Side-chain preferences of a minibinder against a SnoaL-like protein

A phenylalanine stood out at the target site, at the end of a run of mostly polar strand residues and beside a helix bearing a lysine, a tyrosine and small alanines. The target was a bacterial SnoaL-like domain-containing protein, and its partner was an 80-residue minibinder. All structures and outcomes described here were computed, and none was measured.

Target sequence: MTTTTDALSVLKGMYAAEAEYFAAGGPGKASFASLAPFFSPDVVLHQADGLPYGGIWRGHEGMERFFVAMSGTWDVFDMLDQSFLSETDPLVILTHVHVRARATGRELDFPILQTITVADGRITEVRPFYWDTAAIAAACTNYHSADDRLPRS

Starting binder sequence: GQKFKVMIFLGKHAKTYVVDEDELKELKEAAAELESGKSAAVASARKKVKKLVEKKGDASRYSESDYDSIFIIFFGPVPQ

Predicted starting complex, target first:
């Protein structure tokens, strides 16, 4: 039997804690304490600037605020499937998600390619890349839901 | 009936499935069997997971060796 804190095991643990966090009501209702141990105190998330939750999020406080921002954007966020293109540090993961925007009720699927760095059994860096941040941001904008029926010329 | 979301890691992949109450019960049994680590229990869990994957139409998605590495996360009920 091998005991390991390898990168994939850390990620699986974080996903399980995330599932518990959202089952308990998620941001604003559940404690972040269950998720915090999976992140370095110095963790950095480099989120794509074009998204409503874009920018750099740092530390446990930053990660908690990021989950709040995500919940404010999406009332549905489902990880449909993942392919682990690298299972060692850094993890390289292609994820397909299904989302529904809280502001508009619009739904879409999109891929996320991300790198995740792990040290000392904790996630230290997350860097997601998106095929089309403009389409994602547009799904969150009321202009499109209000004007969807207008002809284009 | 109530549906549930479950993520299943097999080999180098993870996929989320929507399952009914009977499927959920069987997957929870599989998860407990995997946690035990006993050879016969692991074999039983492998069969349960393979049956679920086949029922969901994903048999061709995985090789036999993908079932050597199984991990299951339960996300709870599907929102109404």
């Amino acid at each position: 039997m091998t005991t390991t804190t390898d990168a994939l095991s850390v990620l699986k643990g974080m996903y399980a804690a995330e599932a518990e966090y959202f089952a308990a009501g998620g941001p604003g209702k559940a404690s972040f304490a269950s998720l915090a141990p999976f992140f370095s105190p110095d963790v950095v998330l480099h989120q794509a600037d074009g998204l409503p939750y874009g920018g750099i999020w740092r530390g446990h406080e930053g990660m908690e605020r990021f989950f709040v921002a995500m919940s404010g954007t999406w009332d549905v966020f489902d990880m449909l499937d993942q392919s682990f293109l690298s299972e060692t540090d850094p993890l390289v993961i292609l994820t397909h998600v299904h989302v529904r925007a809280r502001a508009t009720g619009r739904e879409l699927d999109f891929p996320i390619l991300q790198t995740i760095t792990v040290a000392d059994g904790r996630i230290t860096e997350v860097r997601p890349f998106y095929w089309d941040t403009a389409a994602i941001a547009a799904a969150c904008t009321n202009y499109h839901s209000a004007d969807d029926r207008l002809p284009r010329s | 009936g109530q549906k549930f979301k479950v993520m299943i890691f097999l080999g180098k992949h993870a996929k989320t499935y929507v399952v009914d109450e009977d499927e959920l019960k069987e997957l929870k049994e599989a998860a407990a069997e995997l946690e035990s680590g006993k050879s016969a229990a692991v074999a039983s869990a492998r069969k349960k997971v393979k049956k679920l994957v086949e029922k969901k139409g994903d048999a061709s998605r995985y090789s036999e060796s993908d079932y050597d590495s199984i991990f299951i996360i339960f996300f709870g009920p599907v929102p109404q």

At the start, the binder's second strand and the preceding loop formed backbone hydrogen bonds with target L80, Q82 and F84. Side chains from its first and third strands covered the target helix from K12 to A19. Each step was made from the best design so far and compared with it.

The first step, A14→V, changed a second-strand alanine that paired with the backbone of target Q82 and rested against target F84. Predicted affinity was far lower, and no reliable complex emerged. A branched side chain probably needed more room than the paired strands allowed.

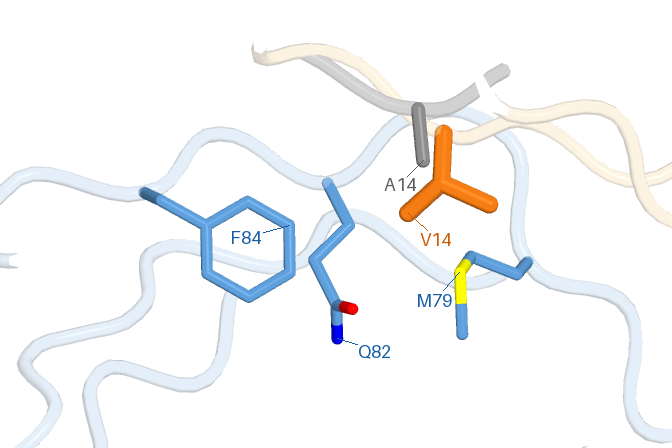
A14→V is shown with the old side chain in gray, the new one in orange, and target M79, Q82 and F84 in blue. Throughout, dashed lines are the polar contacts of just the one model drawn; only those that persist from model to model count as bonds in the text.

The next step combined A14→Y, T16→V, R61→Y and I73→T. Along the strand from A14, binder T16 had hydrogen-bonded to the backbone of target M79 and L80 and leaned on L80. Binder R61, in a loop, had formed a salt bridge with target D81, and third-strand I73 had touched target Y15 and A16. The set was predicted to diminish binding greatly. The binder could not be placed with confidence, and no single substitution could be blamed.

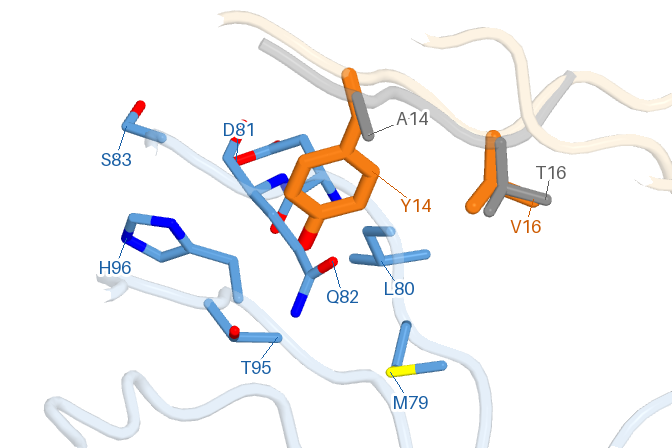
A14→Y and T16→V are laid onto the earlier pose, beside target M79 to S83.

T16→N altered only the threonine that bonded to target M79 and L80, and was expected to reduce affinity. The asparagine bonded to and lay against M79, but the backbone pairing with L80 disappeared, as did the contact between binder K15 and target D81. This suggested that the strands had shifted locally.

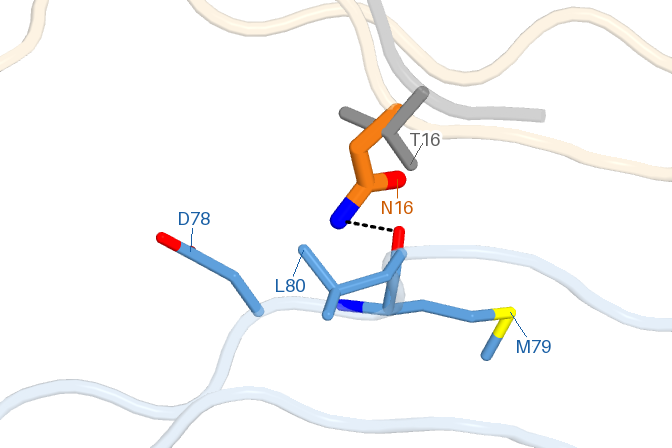
T16→N appears with target D78, M79 and L80.

F9→W, A14→H, T16→F and F71→E came together. Besides the two strand-pairing positions, these changed first-strand F9, which lay against target K12, Y15 and F84, and third-strand F71, which touched target K12. Predicted affinity fell steeply, with no dependable structure to inspect. Crowding was plausible, since three side chains grew at once.

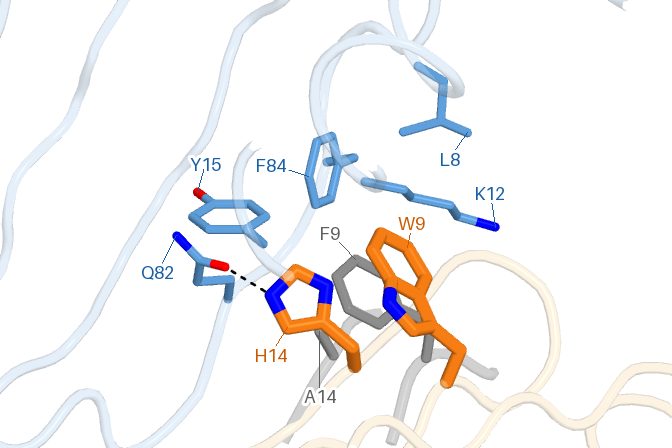
A14→H and F9→W are shown among target L8, K12, Y15, Q82 and F84.

Another step joined E54→A, S65→E, F71→Q and I73→F. The first two sat in binder helices without lasting target contact, whereas F71 and I73 covered target K12, Y15 and A16. The combination was expected to reduce affinity sharply and left the binding mode unresolved. A poorer fit against the target helix was one possible cause.

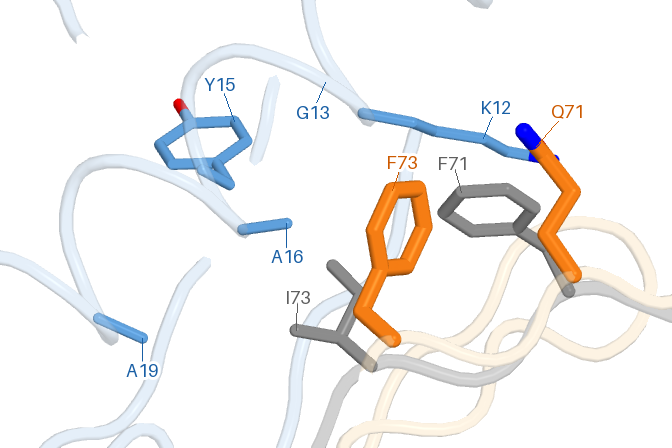
I73→F and F71→Q are drawn near target K12, Y15, A16 and A19.

G11→Y replaced a binder loop glycine that only grazed target E87. Predicted affinity was much lower, and the binder found no well-defined position. The loop may have needed glycine's small size or backbone freedom, as the next residue paired with target F84.

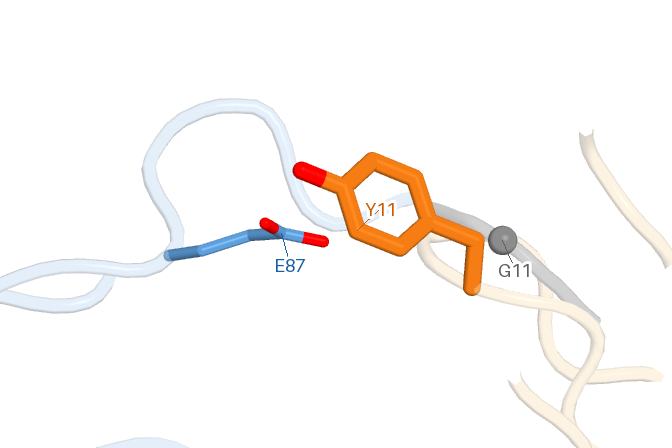
G11→Y is overlaid on the earlier pose, near target E87.

In the binder's third strand, F74→M exchanged a residue with only a glancing contact to target A19. Predicted affinity was essentially unchanged. Methionine stayed just as peripheral, which probably explained the indifference, and the substitution was not kept.

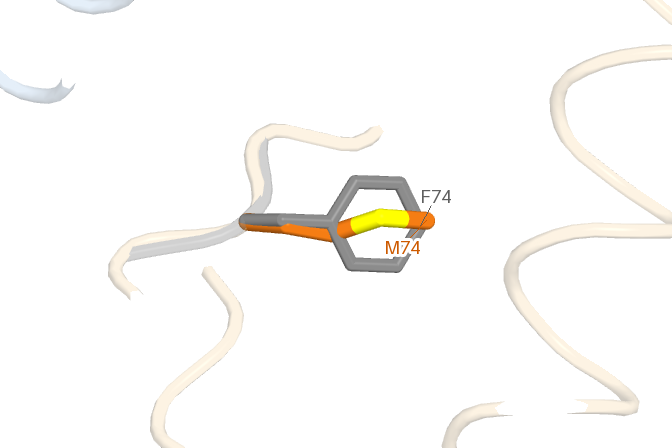
F74→M is shown with no target residue close enough to draw.

A14→Y, now alone, revisited the alanine beside target Q82 and F84. It was predicted to diminish binding severely and gave no trustworthy complex. Together with the valine result, this pointed to a tight space at binder position 14. The starting sequence remained the best design so far.

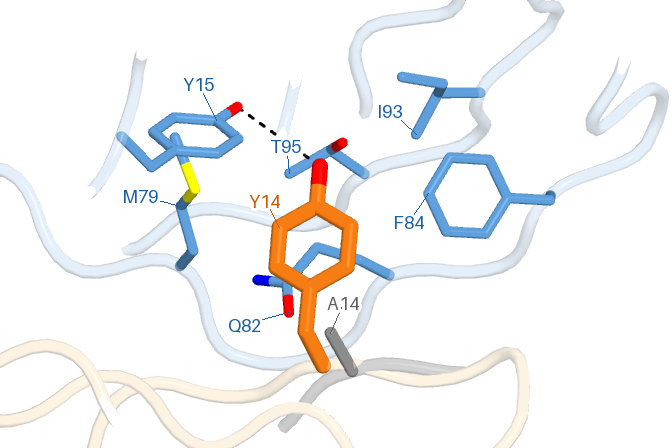
A14→Y appears among target Y15, M79, Q82, F84, I93 and T95.

S69→D changed a third-strand serine at the fringe of target K12. The substitution was expected to enhance affinity and was carried forward. Aspartate also made little direct contact, so the benefit may have come from longer-range attraction to the positively charged lysine.

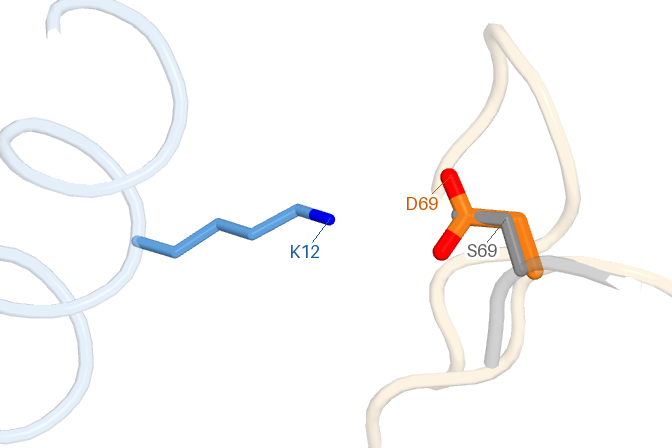
S69→D is shown beside target K12.

Farther along that strand, F75→E replaced a ring that rested on target A19. Predicted affinity was higher, and this variant became the best design so far. Glutamate scarcely reached A19, but other contacts shifted. Binder M7 moved from target M79 to Y15, binder H13 lay against and hydrogen-bonded to target S83, and binder K5 and K15 lost their packing against target D78 and D81, respectively. These mixed changes did not clearly explain the gain.

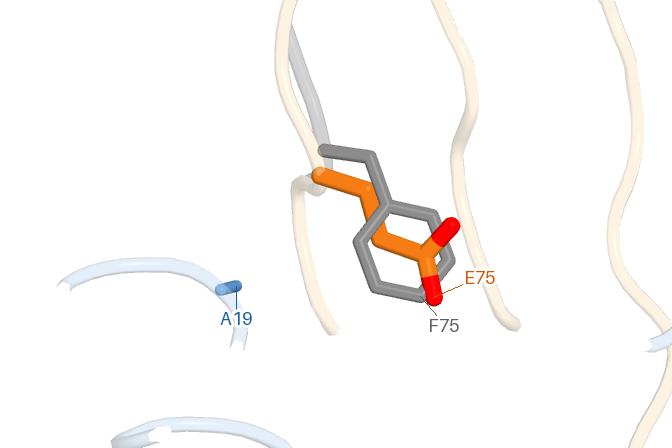
F75→E is drawn with target A19.

H13→Y, T16→I, R61→P and D69→A were then applied together. The old residues had, respectively, engaged target S83, bonded to the backbone of M79 and L80, formed a salt bridge with D81 and skirted K12. The set was expected to reduce affinity greatly, and its placement was uncertain. Removing several polar side chains, or constraining a loop with proline, could have contributed.

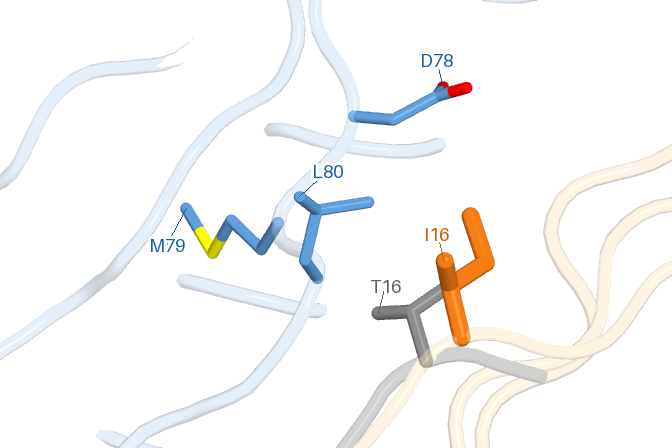
T16→I is shown against target D78, M79 and L80.

M7→R changed the first-strand methionine that now lay on target Y15. It was predicted to boost binding and was retained. Arginine settled against target M79, and binder K15 regained target D81, although binder H13 lost its contacts with target S83 and binder A14 its packing against target Q82. A long, flexible chain with a positive tip may have suited a nonpolar patch with acidic residues nearby.

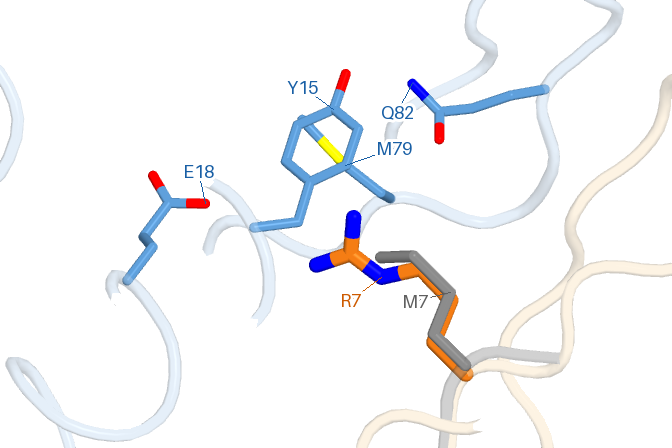
M7→R appears with target Y15, E18, M79 and Q82.

The following step combined R7→E, G11→K, K12→M and A14→F. Binder R7 had touched target M79, G11 had brushed E87, and A14 had adjoined Q82 and F84. The binder's own K12, in the loop, had paired with the backbone of target F84 and leaned on E87. Predicted affinity was far lower, although a complex was still modelled. Binder M12 added packing on F84, F14 pressed against M79, D81, Q82 and F84, and the backbone of L10 and K11 bonded to target K12. However, binder E7 held no stable contact, and I73 left target Y15. The bulky ring may have displaced the binder, but its effect could not be separated from the charge reversal or the loop changes.

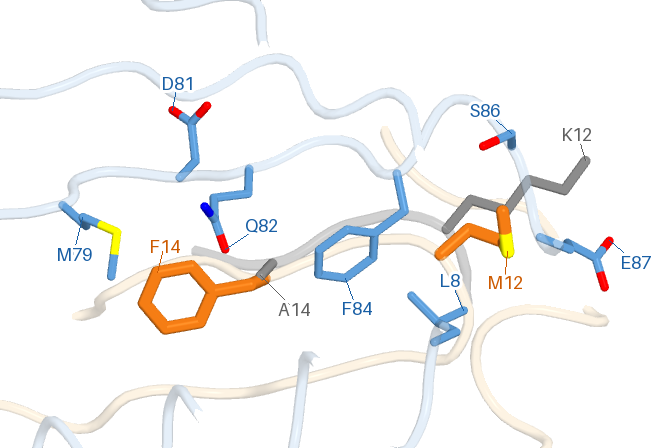
K12→M and A14→F are drawn with target residues including M79, D81, Q82, F84 and E87.

F9→E replaced the binder ring lying among target K12, Y15 and F84. This was predicted to diminish binding drastically, and no convincing arrangement was obtained. The nearby lysine probably could not compensate for lost aromatic packing and a partly buried charge.

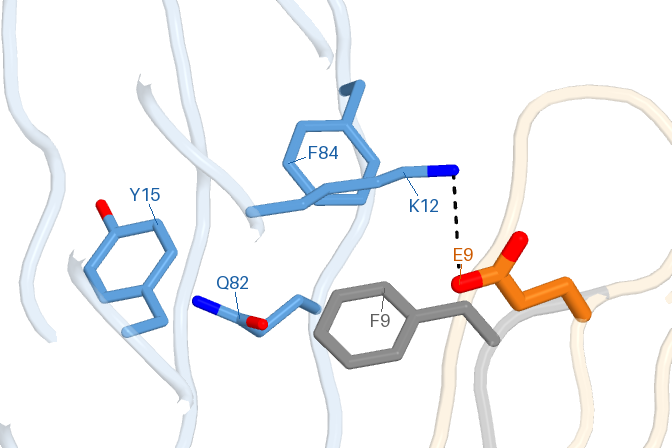
F9→E is shown amid target K12, Y15, Q82 and F84.

T16→K returned to the threonine bonded to the backbone of target M79 and L80. Predicted affinity stayed about level, so threonine remained. Lysine preserved the L80 pairing, lay along target D78 and L80 and formed a salt bridge with D78, while binder R7 reached target Y15. These gains may only have offset the lost hydrogen bond to M79.

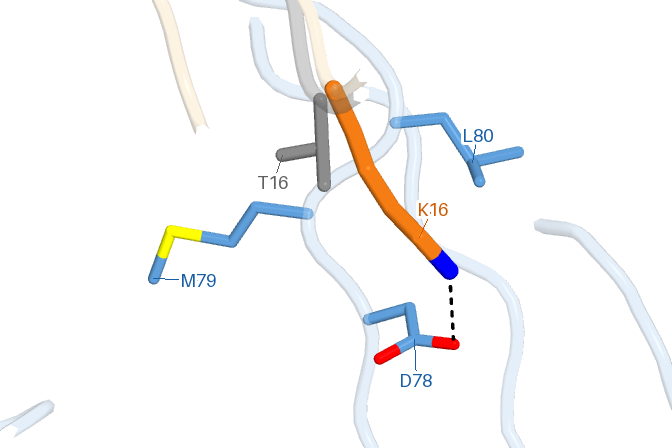
T16→K appears beside target D78, M79 and L80.

R7→F put a ring in place of the arginine resting on target M79. It was expected to reduce affinity and was set aside, even though phenylalanine touched target Y15, M79 and Q82. Arginine's charge or flexibility seemed to matter more than broader packing.

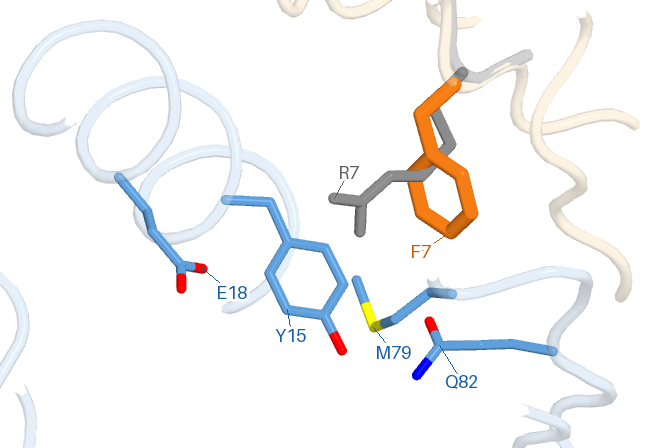
R7→F is drawn among target Y15, E18, M79 and Q82.

F4→Y, K12→L, T16→L and E54→A were made together. Binder F4, in the first strand, and helical E54 had no persistent target contact. Binder K12 had engaged target F84 and E87, and T16 the backbone of M79 and L80. The set was predicted to boost binding and was kept. Both leucines preserved the backbone pairing, with L12 adding packing on target F84 and L16 lying against D78 and L80, while Y4 and A54 stayed out of the interface. Binder R7 gained target Y15 and binder F71 gained target A16, although binder E75 came near the similarly charged target D78. Extra nonpolar contact was a plausible cause, but no substitution was isolated.

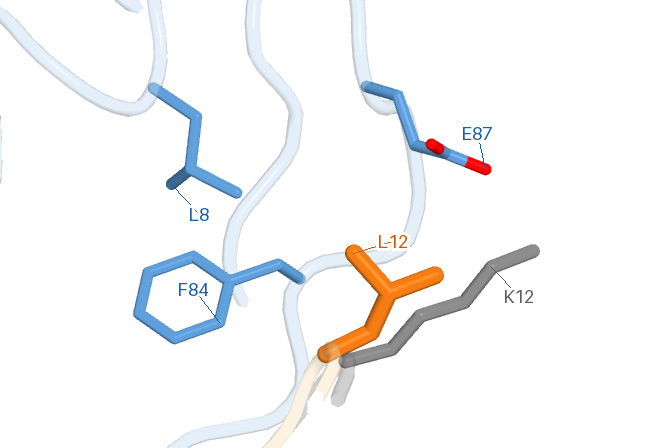
K12→L is shown with target L8, F84 and E87.

This variant was the best overall, with far higher predicted affinity than the start. It carried F4→Y, M7→R, K12→L, T16→L, E54→A, S69→D and F75→E. In its confidently modelled interface, binder D69 formed a salt bridge with target K12, as binder K5 did with target D78.

Final binder sequence: GQKYKVRIFLGLHAKLYVVDEDELKELKEAAAELESGKSAAVASARKKVKKLVAKKGDASRYSESDYDDIFIIFEGPVPQ

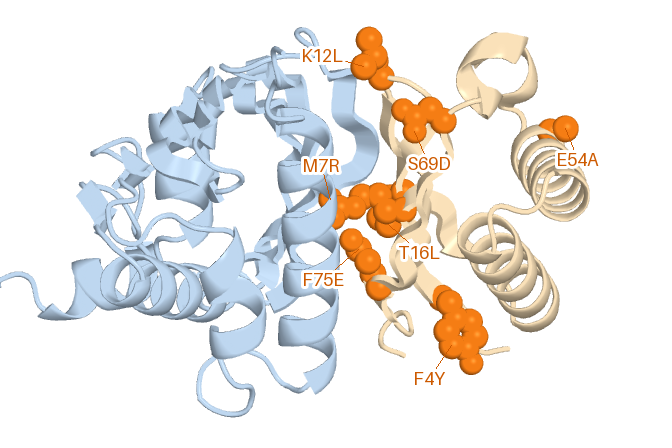
The whole final complex is shown with the target in pale blue, the binder in pale orange and the side chains that differ from the start as orange spheres.

The predictions favored a binder whose positions 12, 14 and 16 paired with the backbone of target F84, Q82 and L80. Alanine suited position 14, and leucines suited 12 and 16, although they were tested only as part of a group. Against the target helix, the best designs kept aromatic F9 and nonpolar F71 and I73, with direct evidence only for F9. Around this core, the predictions favored arginine at binder position 7, aspartate at 69 near target K12, and glutamate over phenylalanine at 75. They argued against enlarging binder A14, putting tyrosine in place of G11, placing an acid at 9, exchanging R7 for phenylalanine, or using asparagine at 16, which lost the pairing with target L80.